# Fitting a helical minibinder to Death on curing protein

This site on Death on curing protein from Streptosporangiales poses a mixed chemical problem. A tryptophan and several aliphatic side chains lie among acidic residues and exposed backbone groups, so a binder has to cover nonpolar surface while giving the polar groups around it partners in place of water.

Target sequence: MTTILDIPPSDLAAALRRWARGTYTIEAATELLIRHRYWPARAEFRRLAIEYVTDTYDGEPLAVIGWQAAHTALNRGRLAYSSSEAAVLRLAVSLAESIPVNLGEAISELDTANLGRVCAAIRHAGGDRSAWPQSEGSTSRLADTEGR

Starting binder, 71 residues: MKLTLYDLLALLALLFGNSRFYKRVASRVIRAYRRGEDVEEIYERLKEMVKKGEESGDEEEVYRLIMEEFR

A model of the two together, with the target as the first chain:
Amino acid sequence: MTTILDIPPSDLAAALRRWARGTYTIEAATELLIRHRYWPARAEFRRLAIEYVTDTYDGEPLAVIGWQAAHTALNRGRLAYSSSEAAVLRLAVSLAESIPVNLGEAISELDTANLGRVCAAIRHAGGDRSAWPQSEGSTSRLADTEGR
Amino acid sequence: MKLTLYDLLALLALLFGNSRFYKRVASRVIRAYRRGEDVEEIYERLKEMVKKGEESGDEEEVYRLIMEEFR
């Protein structure tokens, strides 16, 4: 029996992208969380905010983020995070479901790497799927972990 | 007739031409389904919100009612 917690990160990312495809703002919000890496890896976030559906028309799994549920969980202290991780999630929620975010407060919590990801997300939300770097850390495992 | 999740998603695609409205509502419906609500009960809740919103003739009003119902 496979639970949401057992799904490998790459399989979950593929399922998340599959659901999001076709709506730029939801694609962008989803991609931001995938590239930031923190939230889809958290067991509690998966339980509270992600639905995994395997009985699909073509047999390919879908993963669906409940953006309002994520927002509520964040505001009620149900999730463990740093101020930077919270800022990334608040920005993603705002892109996906038009829930307001204080942009100045959120941006002030981001390091340069996360600011770059947020900028790419904004461009993607505006219609540019090419906004993202082609490959972060594809040549080294050390490079994959430094942007956290 | 026994409704499936995909019957509900197909009905939502007919209701909403705006892809953001569709995707957001569909996400809420999928969550309700995955959290144990029966498909027939979800359908009845959707139907009631559509009835309320149809008096306006406004896709956005139907959208807002459904989003509030499935908060």

All structures and outcomes here are computed predictions, and real binding may differ. At the start, the binder's helix 2 lies across target W19 and reaches E51 and E97, while helix 1 meets the target loop at T56. Each variant is made from the best design so far, called the baseline, and every edit is to the binder.

## The arginines of helix 2

The variant with R24→Q, R28→A and E37→M is predicted to bind far more weakly than the baseline. Binder R24 originally hydrogen-bonds to target S98 and the A96 backbone and rests against E97. R28 forms a salt bridge with that same glutamate and touches target Q68, while E37, in a binder loop, has no steady contact. The variant has no reliable bound pose. Removing two positive charges beside E97 is a plausible cause, though the edits are not separated.

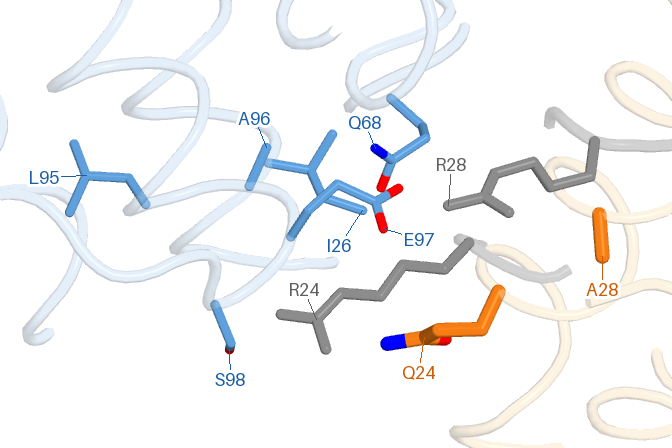
R24→Q and R28→A are shown near target Q68, A96, E97 and S98, with old side chains gray, new ones orange and target residues blue. Dashes in these pictures mark polar contacts in a single prediction; the discussion ignores those that don't recur across predictions.

On its own, R31→M greatly hurts predicted binding. The arginine pairs with target E51 and hydrogen-bonds to the L48 backbone. Methionine keeps much of the length but can do neither, which probably explains why the binder can no longer be placed with confidence.

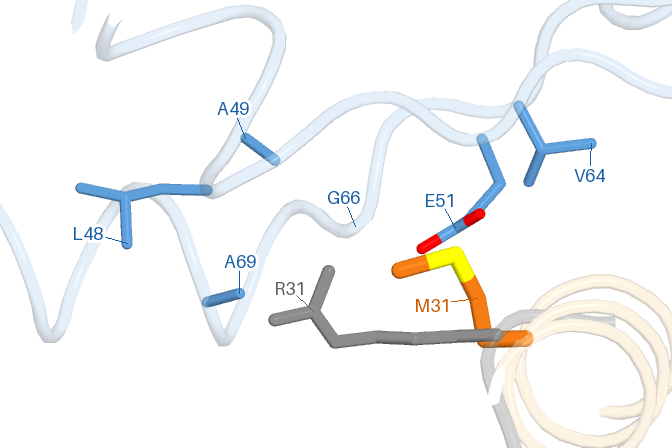
R31→M is shown with target L48, A49, E51 and V64.

## The Y57 loop and the W19 patch of the target

Together, Y6→P and Y63→K push predicted binding upward. In helix 1, Y6 lies against target T56 alone, whereas P6 fits against D55, T56 and Y57. Position 63, in helix 4, has no steady contact either way. Binder D7 gains hydrogen bonds to target Y57, and R20 gains one to the target's L95 backbone, although R24 loses its bonds to A96 and S98 and R28 leaves Q68. Proline is often tolerated near the start of a helix, and its compact ring may let the loop sit closer, but its share is not isolated. Both edits enter the baseline.

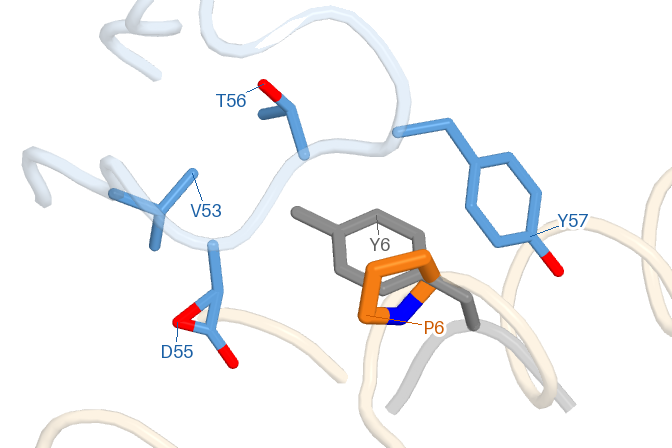
Y6→P is shown beside target D55, T56 and Y57.

Carrying A10→I, K23→R and A26→R, the binder is expected to attach far less firmly. In the baseline, A10 only grazes target Y57 and A26 sits against W19. Binder K23 hydrogen-bonds to the target backbone at W19 and R21 while lying along W19, A20, T23 and I26. No dependable pose emerges for the variant. An arginine at 26 may crowd the tryptophan, though any of the edits could contribute.

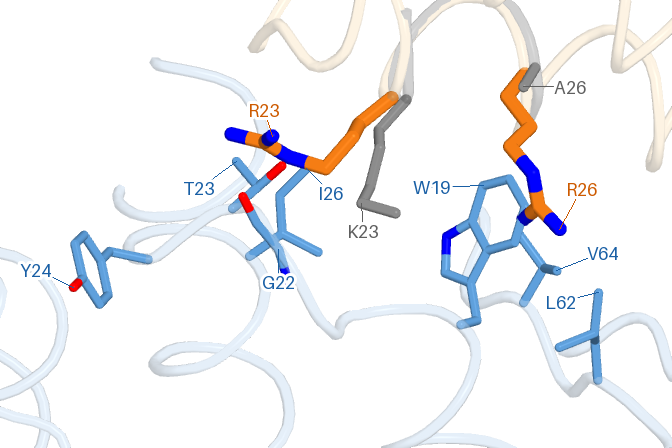
K23→R and A26→R are overlaid on the baseline pose near target W19, T23 and I26.

The A10→D variant's predicted engagement with the target intensifies. Where alanine hardly reaches target Y57, aspartate rests against it and forms a hydrogen bond. Binder D7 gives up its own bonds to Y57, suggesting that position 10 is the better place from which to hold this tyrosine. D10 is carried forward.

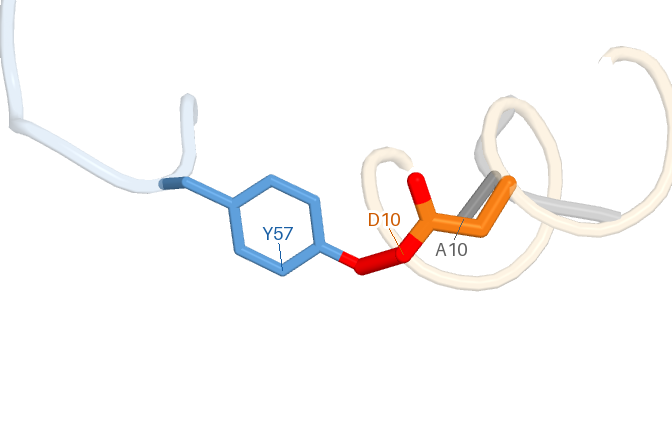
A10→D is shown next to target Y57.

## Along helix 2 and out to helix 4

For S19→D with R31→M, the prediction is much weaker binding than the baseline. S19, in a binder loop, only brushes target T23, while R31 holds E51 and the L48 backbone. The variant has no trustworthy pose. Since R31→M alone had the same effect earlier, this says little about D19.

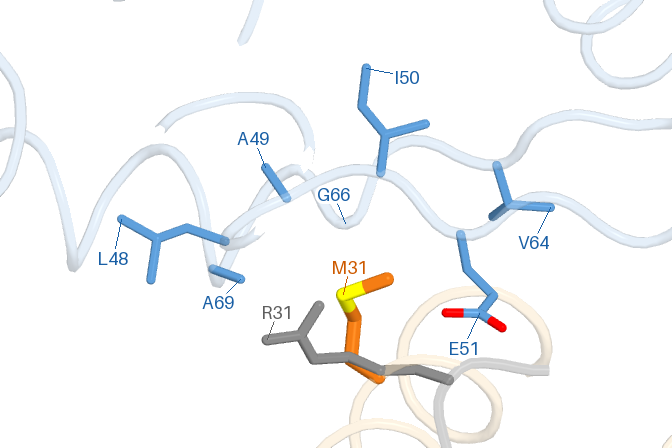
R31→M is shown among target L48, I50, E51 and G66.

The single edit M67→R hurts modelled binding. Neither side chain at this helix 4 position makes steady contact with the target, so the contacts do not explain the result.

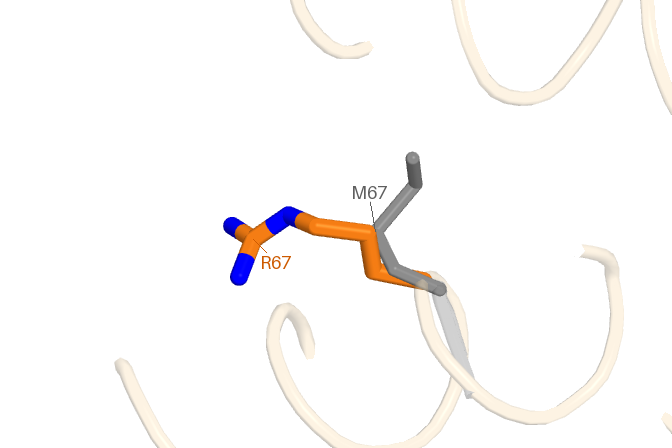
M67→R is shown with no target residue close enough to draw.

K23→Y and R35→K drive predicted binding sharply downward. In the baseline, K23 bonds to the target backbone at W19 and R21, and R35 bonds to the R47 backbone and pairs with E51. The variant cannot be docked reliably. A rigid tyrosine ring may fit poorly where a slender lysine reaches in, and lysine at 35 keeps the charge but lacks arginine's broad hydrogen-bonding group. Either change could be responsible.

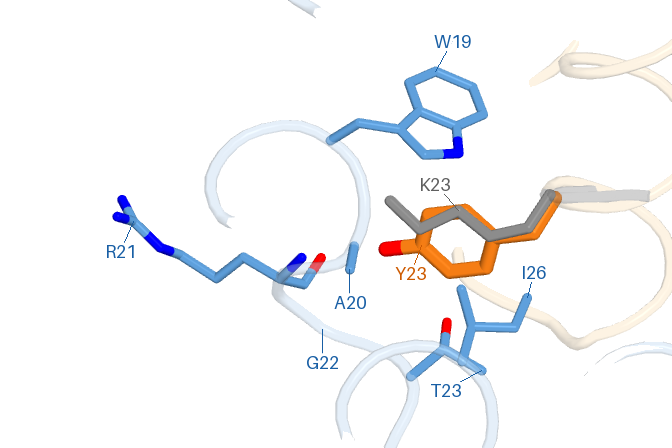
K23→Y is overlaid on the baseline pose near target W19, R21, T23 and I26.

With R20→V, R34→A and E60→Q, the binder is expected to attach more firmly. V20 keeps the contact with target T23 but drops arginine's hydrogen bonds to T25, S98 and the L95 and A96 backbone. A34 still touches target E51 but loses V53 and the Y52 backbone. Position 60, in helix 4, has no steady contact before or after.

Meanwhile, binder R24 trades a salt bridge with target E97 for renewed bonds to A96 and S98, and binder S27 settles against W19. R20 and R24 may have been competing for the same partners, though no edit can be credited alone. All three join the baseline.

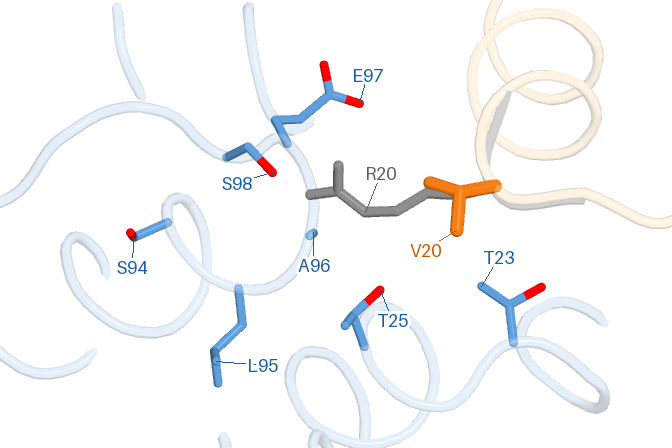
R20→V is shown with target T23, T25, L95, A96 and S98.

## Around target D55 and Y57

Predicted engagement fades steeply in the variant with P6→Y, D10→A and Q60→E, all returns to starting residues. Y6 touches only Y57 of the target loop, A10 loses its hold on that tyrosine, and binder Y33 no longer rests against target D55. Position 60 remains without a steady partner. The loss fits the idea that P6 and D10 secure this loop together.

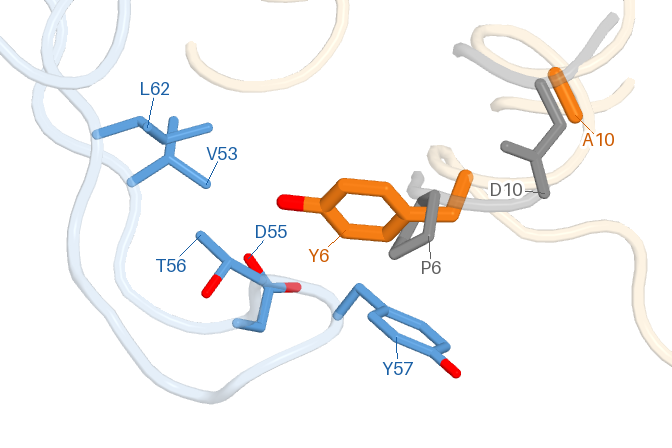
P6→Y and D10→A are shown near target D55, T56 and Y57.

For Y33→M, computed binding is weakened relative to the baseline. The helix 2 tyrosine lies against target D55 and hydrogen-bonds to it, whereas methionine makes no lasting contact. Binder S27 also loses target W19 and V64, and binder I30 loses V53, so the tyrosine may help seat the middle of the helix.

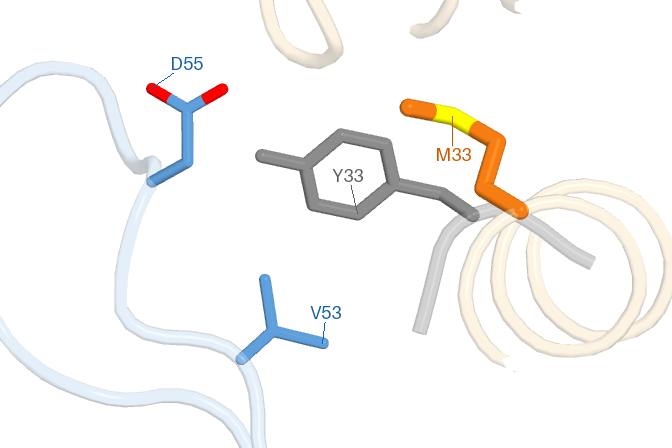
Y33→M is shown beside target V53 and D55.

The combination of P6→E, S27→T and M67→K neither clearly helps nor hurts predicted binding. E6 loses target D55 but keeps T56 and Y57 and adds a hydrogen bond to the Y57 backbone. T27 keeps target V64 and exchanges packing against W19 for a hydrogen bond to it. K67 has no steady contact, and binder R31 newly rests against target A49. Gains and losses may cancel, and the baseline stays.

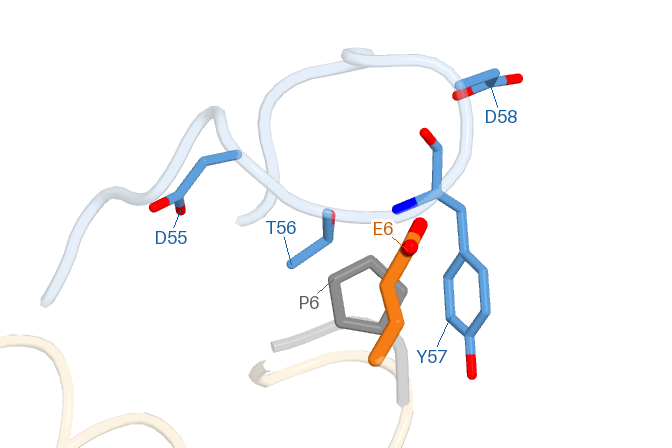
P6→E is shown with target D55, T56, Y57 and D58.

## The target's acidic patches at E51 and E97

R31→M paired with M67→R pushes predicted binding downward. This time a pose persists, with M31 against target E51, V64 and G66, and binder S27 gains a hydrogen bond to W19. However, the E51 salt bridge and the bonds to the L48 and A49 backbone are gone, and R67 finds no steady partner. Nonpolar contact seems a poor substitute at 31, though each edit was also unfavorable alone.

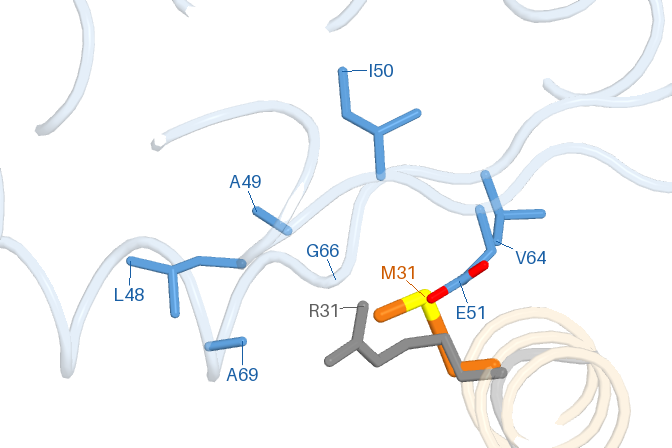
R31→M is shown near target L48, A49, E51, V64 and G66.

Carrying D10→G, N18→S and R24→G, the binder is expected to hold far less firmly. G10 loses target Y57, and the loop residue S18 loses a faint touch on target G22. G24 only skims E97, without arginine's bonds to A96 and S98. Two separate polar attachments disappear at once, and glycine may also loosen both helices.

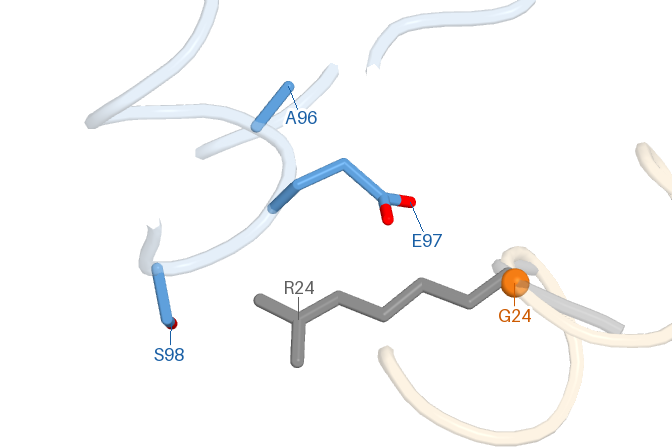
R24→G is shown beside target A96, E97 and S98.

Modelled engagement fades for the variant with R24→Q, Y33→F and R35→H. Q24 keeps target A96 and E97 but loses S98. F33, lacking the hydroxyl, scarcely reaches target D55. H35 hydrogen-bonds to target E51 but gives up the salt bridge and the R47 and L48 backbone bonds. Each replacement preserves only part of the original chemistry, and their costs cannot be separated.

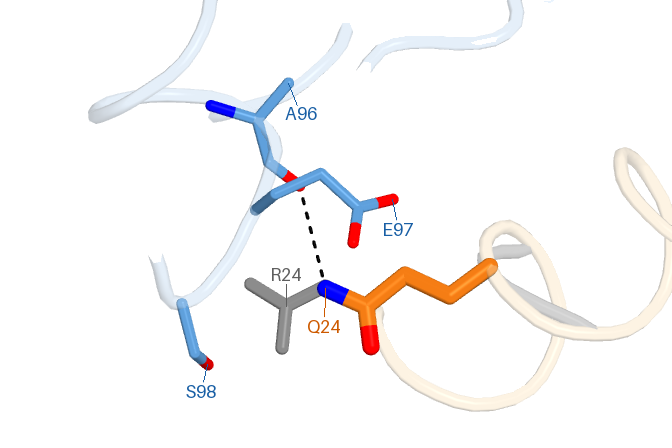
R24→Q is shown with target A96, E97 and S98.

## The nonpolar surface at target V53 and W19

For L5→I, the prediction is weaker binding than the baseline. The helix 1 leucine rests against target V53, and isoleucine makes no steady contact. Binder P6, S27 and I30 also lose target D55, V64 and V53, respectively. Branching closer to the backbone may shift how both helices sit.

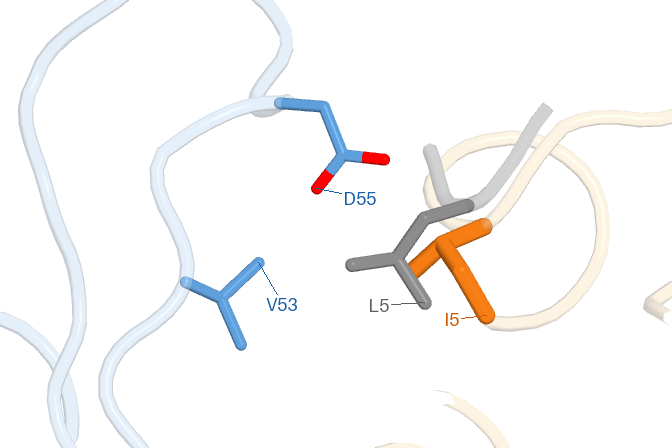
L5→I is shown near target V53 and D55.

Taken together, P6→A, D10→N and K23→R hurt predicted binding. A6 keeps target T56 and Y57 but loses D55, and N10 no longer holds Y57. R23 retains lysine's contacts and adds a hydrogen bond to target T23. The contacts therefore point toward the helix 1 edits, without proving R23 harmless.

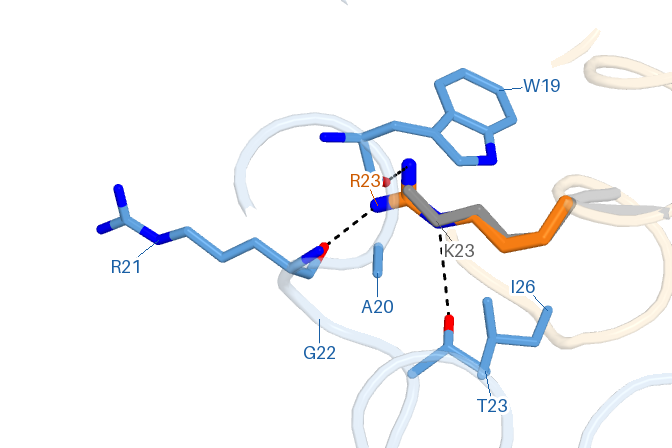
K23→R is shown among target W19, R21, T23 and I26.

## The whole interface

The best design carries Y6→P, A10→D, R20→V, R34→A, E60→Q and Y63→K, and is predicted to bind far better than the start.

Final sequence: MKLTLPDLLDLLALLFGNSVFYKRVASRVIRAYARGEDVEEIYERLKEMVKKGEESGDEQEVKRLIMEEFR

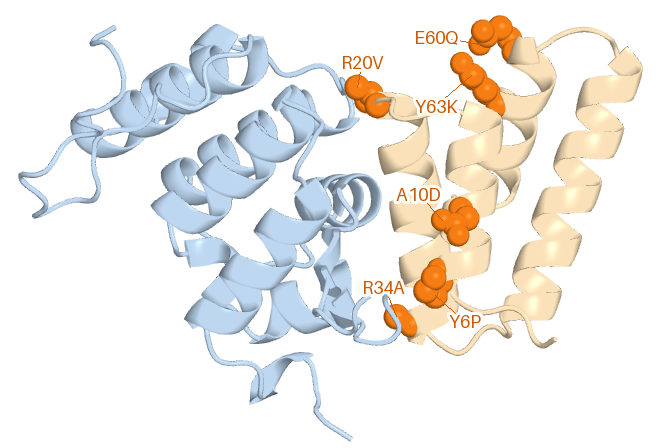
The final complex is shown with the target pale blue, the binder pale orange and the side chains that differ from the start as orange spheres.

The predictions favor a helix 2 with a compact center and long basic side chains around it. Binder A26, S27 and I30 cover target W19, while K23 reaches the nearby backbone. R24 and R28 engage the target from A96 to S98, and R31 and R35 combine salt bridges to E51 with backbone hydrogen bonds. More arginine is not always favored, since the best design has small nonpolar residues at 20 and 34.

Along the target from V53 to Y57, the predictions favor leucine at binder position 5, proline at 6, aspartate at 10 and tyrosine at 33, with glutamate at 6 tolerated in one combination. Single edits argue against isoleucine at 5, methionine at 31 or 33, and arginine at 67. Less certainly, combined edits argue against an aromatic ring at 23, bulk at 26, and removing arginine from 24, 28 or 35.